# A nanobody against a Spiroplasma HMA domain

The target was an HMA (heavy-metal-associated) domain-containing protein from an unclassified Spiroplasma, possibly a single domain of a larger chain. The site covered a face of its β-sheet, a loop between strands and part of a neighboring helix. The binder was a nanobody of 125 residues.

Target sequence: MTLVKIHVPELICSSCSMAIEKRLKKIPNIEFQIGIVTRTVKITYDETLVTKEVIFQQIKKAGYDFDEIATEQL

Starting nanobody: QVQLVESGGGSVQAGGSLRLSCAASGRTISDLDMAWFRQAPGKERENVAVITDIRDKTYYAESVKGRFTISRDNAKNTVYLQMNSLKPEDTAVYYCAAFVFPKSRYPYKGGEEYWGQGTQVTVSS

Folding the sequences together gives this model.
Amino acid sequence: MTLVKIHVPELICSSCSMAIEKRLKKIPNIEFQIGIVTRTVKITYDETLVTKEVIFQQIKKAGYDFDEIATEQL
Amino acid sequence: QVQLVESGGGSVQAGGSLRLSCAASGRTISDLDMAWFRQAPGKERENVAVITDIRDKTYYAESVKGRFTISRDNAKNTVYLQMNSLKPEDTAVYYCAAFVFPKSRYPYKGGEEYWGQGTQVTVSS
């Protein structure tokens, strides 16, 4: 299992978090949590089932740029 | 439960410096994402700086880049905002904030936000 954490500079409101949430919910077998106060998203996934690139593409499709804070194997 | 207490605010001439402190209790700050916000009269509250729990990555508002530095001292359980080259436009109430991600994966968002009571910074011309 892998944890990835990203910073999303434009994640400033609940509608922004809803857009990201909507995209991430389409990906099976991931867990995610959104922190608006710090504009961060934490995603836990099984790297044998889904790739980090697929996850990142969904966030880009929601219209948001981001910076990768860390990726750690659990 | 996290309690946050800001200190270090005050009045300063333009071009001066101040250092704000945010002392935390209830949890170790090394496990938290921490941020500074500010709110000027007649304006919406804005994020000024973020420091992440992982890798101590920092992020700044464009208006303060190169002038402000967020940092933390885990031994003192305290987050700092060093403010240099202060401008009258930096006059605001500054708030320390912390975010704790939810323990449960349901709901997908949520968690706990903690805010200090704020400290006034006034920069005169």

No affinity was measured here: all structures and outcomes are computed predictions. Residues are numbered sequentially along each chain, without an antibody numbering scheme. Each trial edited the best design so far, called the reference, and was compared with it.

## The V37–T38 loop and the adjoining strands

Trial 1 made the CDR3 edit F99D, with an effect predicted to be favorable for binding. The phenylalanine had simply rested against target G35 and V37. Aspartate kept those contacts and added hydrogen bonds to target T38 and to the backbone of V37 and T38. A carboxylate suits a loop that exposes backbone NH groups and a hydroxyl, which probably outweighed the contacts lost by binder D33 and F101. The edit entered the reference.

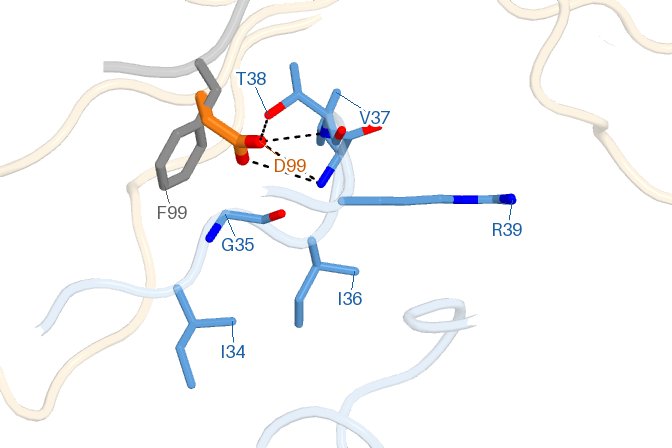
F99D beside the target stretch I34 to R39, with the old side chain in gray, the new one in orange and target residues in blue. Here and below, any dashes link polar atoms that lie close in one sampled model; some don't hold up in repeat predictions, and the text doesn't count them.

Carrying D33E/Y59I in trial 2, the binder formed a modelled interaction far weaker than that of the reference. In CDR1, the longer E33 kept the salt bridge to target K5 but lost the hydrogen bond to T40. In CDR2, I59 still touched target H7 and I69 but had no hydroxyl to offer D67, and binder K57 lost its salt bridge to D67 too. Either edit could have been responsible, and neither was kept.

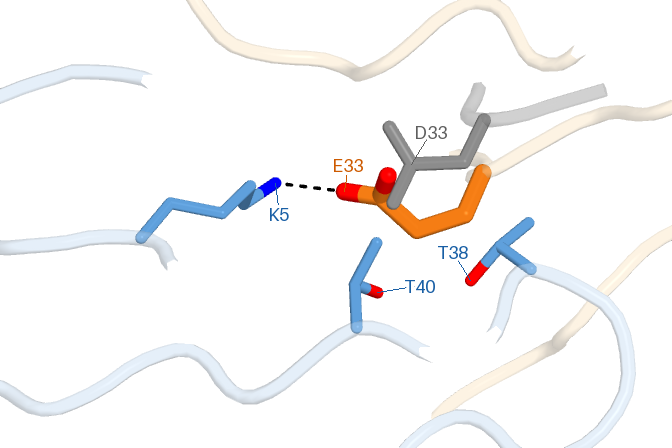
D33E with target K5, T38 and T40.

In trial 3, it would seem that T52G left predicted affinity much lower. This CDR2 threonine had packed against target I69, whereas the glycine variant could not be placed reliably on the target. Removing the whole side chain may have cost that contact or loosened the loop, and T52 stayed.

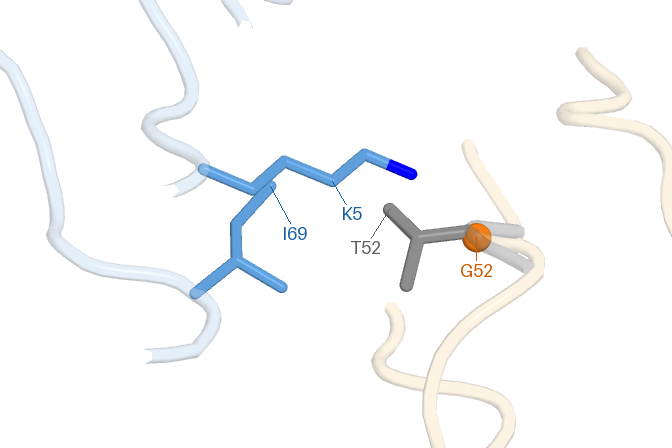
T52G with target K5 and I69.

Trial 4 combined D99N/F101G in CDR3, and the predicted effect was strongly unfavorable. N99 still hydrogen-bonded to target T38, but the bonds to the loop backbone disappeared. The F101 ring had covered target Q33, I34 and G35, while glycine only grazed Q33. Losing that cover was a plausible cause, although this pair could not separate the two edits. Both were discarded.

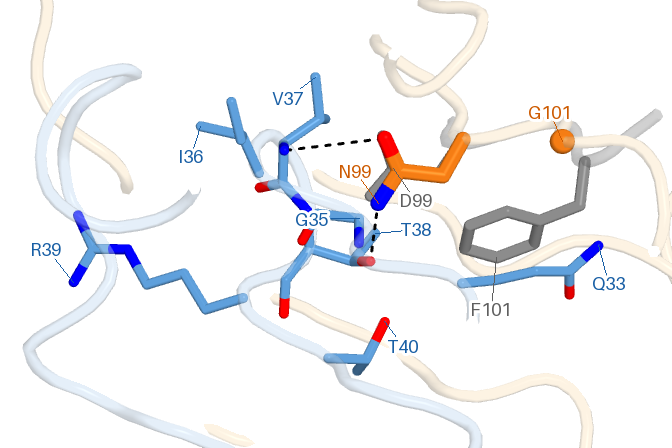
D99N/F101G with target Q33 and the stretch G35 to T40.

With I54K in trial 5, the computed interaction was far weaker than the reference's. The CDR2 isoleucine had lain against target A70, but lysine found no lasting partner. Binder D33 also lost its hydrogen bond to target T40, though F101 gained contact with K42. A flexible, charged side chain was apparently a poor substitute beside a small nonpolar residue, so I54 was retained.

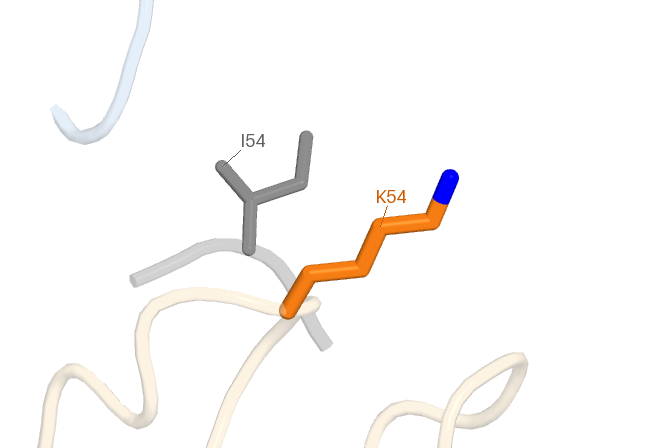
I54K, with the old binder laid onto the new pose and no target residue near enough to draw.

The pair D53N/Y106V in trial 6 appeared to raise predicted affinity. In CDR2, a salt bridge from D53 to target K5 became a neutral hydrogen bond from N53. In CDR3, Y106 had made no persistent contact, and valine just brushed target E31. These contacts did not explain the gain, though they suggested that K5 could do without a second acidic partner beside binder D33. Both edits were carried forward.

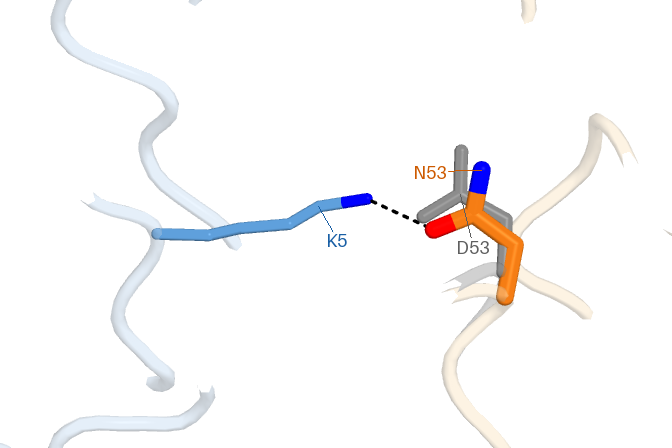
D53N with target K5.

## CDR3 and the edge of the sheet

Trial 7 introduced V100F, which was computed to favor binding. Neither valine nor phenylalanine held a steady contact with the target from this CDR3 position. However, the neighboring F101 now packed against target K42. The larger ring may have helped indirectly by shaping the loop, and it joined the reference.

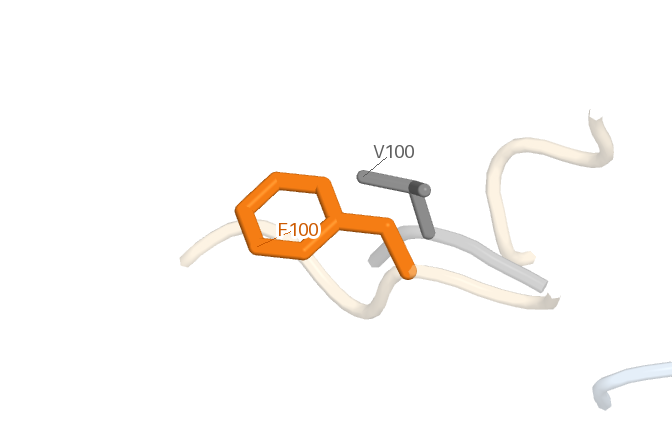
V100F, with no target residue near enough to draw.

Carrying P107H/G110L in trial 8, the binder was predicted to engage the target more strongly than the reference did. H107 preserved the proline's main-chain hydrogen bond with target F32, and it also packed against K25 and I30 and hydrogen-bonded to their backbones. Where G110 had hardly reached target I34, leucine packed against both I34 and I36. Binder Y108 gained contact with target K25 as well.

Both edits made chemical sense, since histidine can donate a hydrogen bond to an exposed carbonyl and leucine can cover nonpolar side chains. Their separate shares were unknown, and they were adopted together.

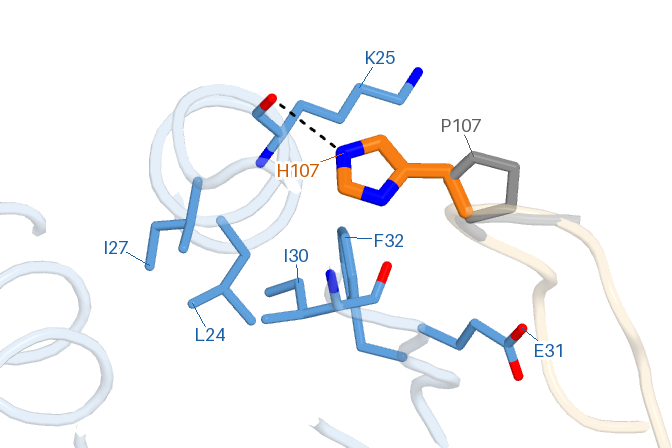
P107H with target L24, K25, I27, I30, E31 and F32.

## Around T38 and T40

In trial 9, D33Y seemed to lower predicted affinity sharply. Tyrosine packed against target T38 and T40, but it reduced the K5 salt bridge to a hydrogen bond and lost the hydrogen bond to T40. Binder N53 also let go of target K5, and R55 of A70. New contacts elsewhere did not compensate. Together with trial 2, this suggested that the spot suited a short acidic side chain, and D33 stayed.

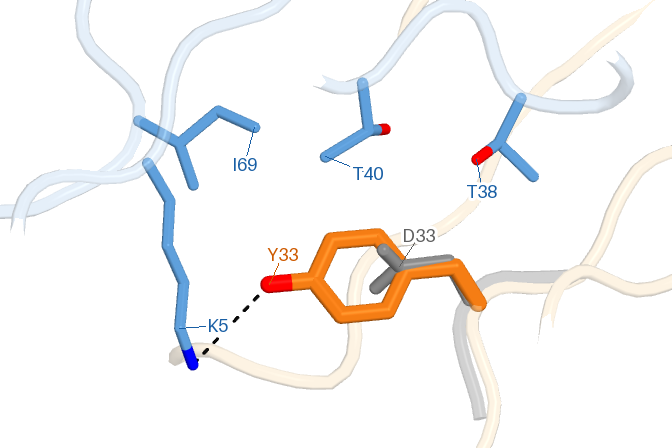
D33Y with target K5, T38, T40 and I69.

Trial 10 paired A98P/S104Q in CDR3, with a predicted effect that was very unfavorable. A98 had only skimmed target V37, and S104 target E31. The variant gave no dependable binding pose, so its contacts offered no explanation. Proline might have distorted the backbone next to binder D99, but the glutamine could not be ruled out. Neither edit was kept.

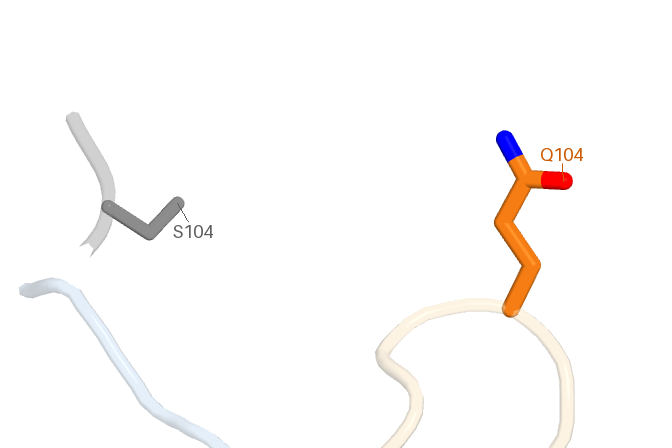
S104Q, with the variant laid onto the earlier design's pose and no target residue near enough to draw.

With T52R in trial 11, the modelled interaction was much weaker than that of the reference. Arginine kept the contact with target I69 and added hydrogen bonds to T40 and the T38 backbone, while binder I54 and F101 also gained contacts. Yet binder D33 lost its bond to target T40, K57 its salt bridge to D67, and R55 its contact with A70. The long side chain probably disturbed partners that were already well placed, and it was dropped.

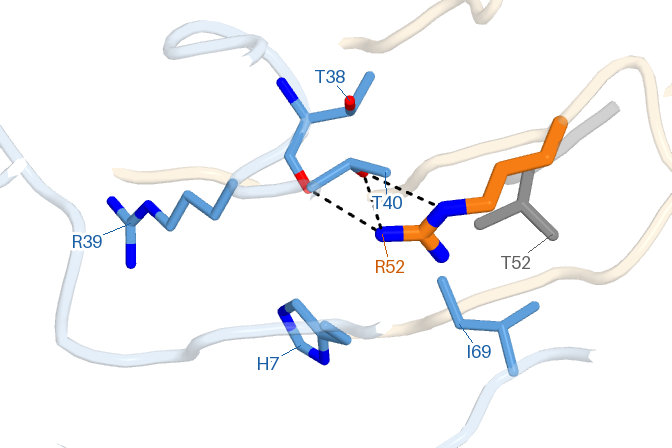
T52R with target H7, T38, R39, T40 and I69.

It would seem that V50Y/R105S, in trial 12, left computed affinity far lower. In CDR2, V50 had touched only target T38, whereas tyrosine also reached H7 and hydrogen-bonded to R39. Meanwhile binder D33 lost its bond to target T40, and both K57 and Y59 lost their polar links to D67. Position 105 made only a glancing contact with target E31 before and after. Crowding by the tyrosine was therefore the likelier cause, though it was not tested alone, and the reference stood.

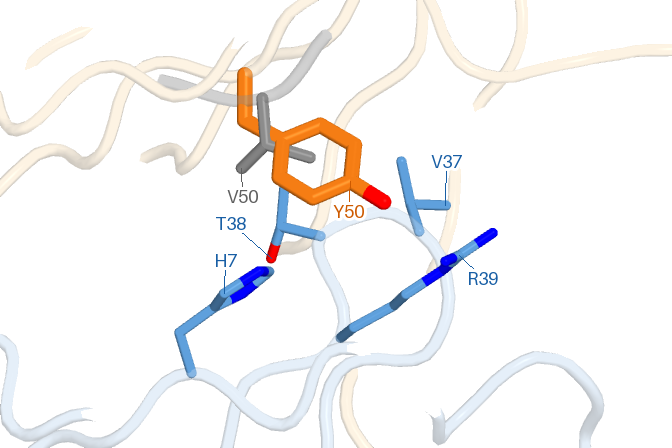
V50Y with target H7, V37, T38 and R39.

## Across the sheet face and its margins

Trial 13 made the edit F101V, predicted to be unfavorable for binding. Phenylalanine had spanned target K5, Q33, I34, G35 and K42, while valine scarcely reached K5 and Q33. The backbone hydrogen bonds of the neighboring binder residues rearranged, and D99 stopped packing against target T38. As trial 4 had hinted, this patch seemed to need a broad side chain, perhaps because G35 leaves room for a ring to lie flat. F101 was retained.

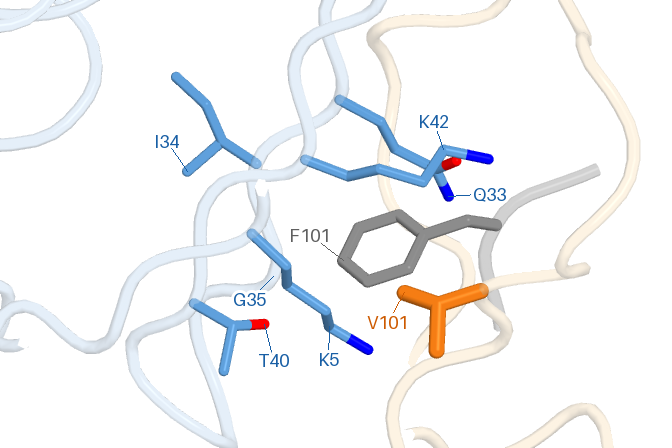
F101V with target K5, Q33, I34, G35, T40 and K42.

Carrying R105K in trial 14, the binder formed a predicted interaction that roughly matched the reference's. Arginine had formed a salt bridge with target E31 in the starting design, but by now it only grazed that residue, as did lysine. Exchanging one positive side chain for another at so marginal a contact apparently mattered little, and R105 stayed.

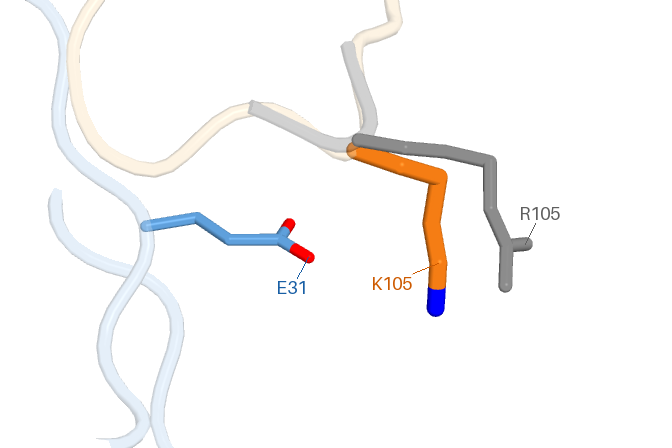
R105K with target E31.

In trial 15, T52A appeared to leave predicted affinity about where it was. Alanine still packed against target I69. Binder D33 lost its hydrogen bond to target T40, while V50 gained contact with H7 and F101 with T40. Set beside glycine and arginine, this suggested that position 52 needed a small side chain but could spare the hydroxyl. The reference kept its threonine.

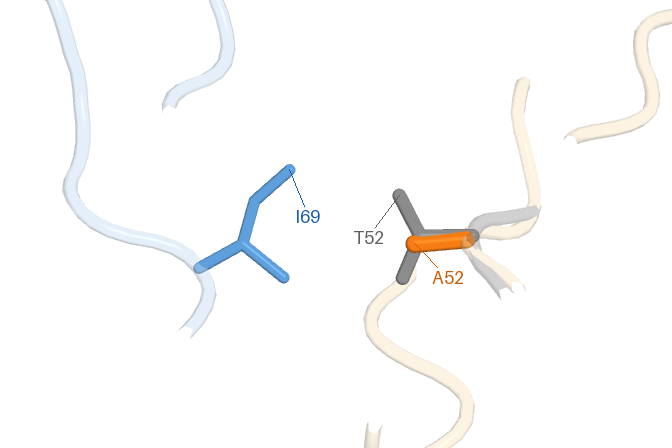
T52A with target I69.

Trial 16 combined D99N/Y108T, and the computed effect was about neutral. This time N99 preserved the hydrogen bonds to target T38 and the loop backbone, so charge did not seem essential there, and F101G became the likelier cause of the loss in trial 4. Y108 had packed against target E21, K25, F32 and I34, none of which threonine steadily contacted, and binder H107 lost part of its hold. Binder K109, however, took up contacts with target E21, F32 and I34, possibly compensating. The pair was not adopted.

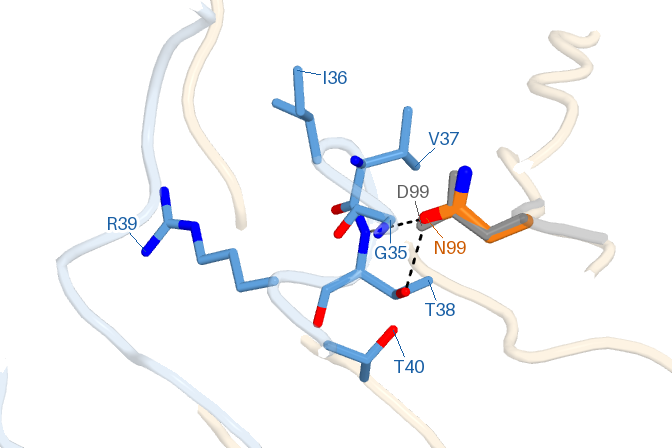
D99N with the target stretch G35 to T40.

## The interface as a whole

The best design was the reference established in trial 8, carrying D53N/F99D/V100F/Y106V/P107H/G110L. Its interface was modelled with confidence, and its predicted binding was far better than that of the starting nanobody.

Final nanobody: QVQLVESGGGSVQAGGSLRLSCAASGRTISDLDMAWFRQAPGKERENVAVITNIRDKTYYAESVKGRFTISRDNAKNTVYLQMNSLKPEDTAVYYCAADFFPKSRVHYKLGEEYWGQGTQVTVSS

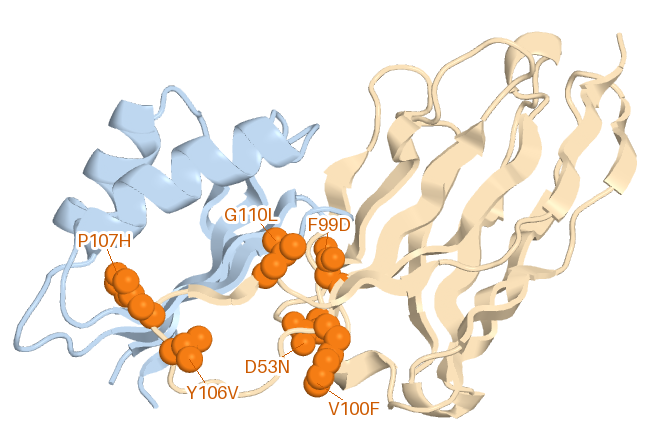
The whole final complex, with the target in pale blue, the binder in pale orange and side chains that differ from the start as orange spheres.

In CDR3, the predictions favored a short polar side chain at binder position 99, aspartate or perhaps asparagine, to hydrogen-bond with the target's V37–T38 loop. They favored a broad aromatic ring at 101 over target Q33 to G35, supported by phenylalanine at 100. As a pair, histidine at 107 suited the backbone of target K25 and I30, and leucine at 110 suited I34 and I36. Position 105 tolerated lysine, and the ring at 108 seemed replaceable in the one combination tried.

In CDR1 and CDR2, the predictions favored aspartate at 33 facing target K5 and T40, a small side chain at 52 against I69, and isoleucine over lysine at 54. They also favored keeping binder K57 and Y59 paired with target D67. The changes to avoid were shrinking 101, removing the side chain at 52, and adding bulk at 33, 52 or probably 50, where new contacts came at the expense of established polar ones.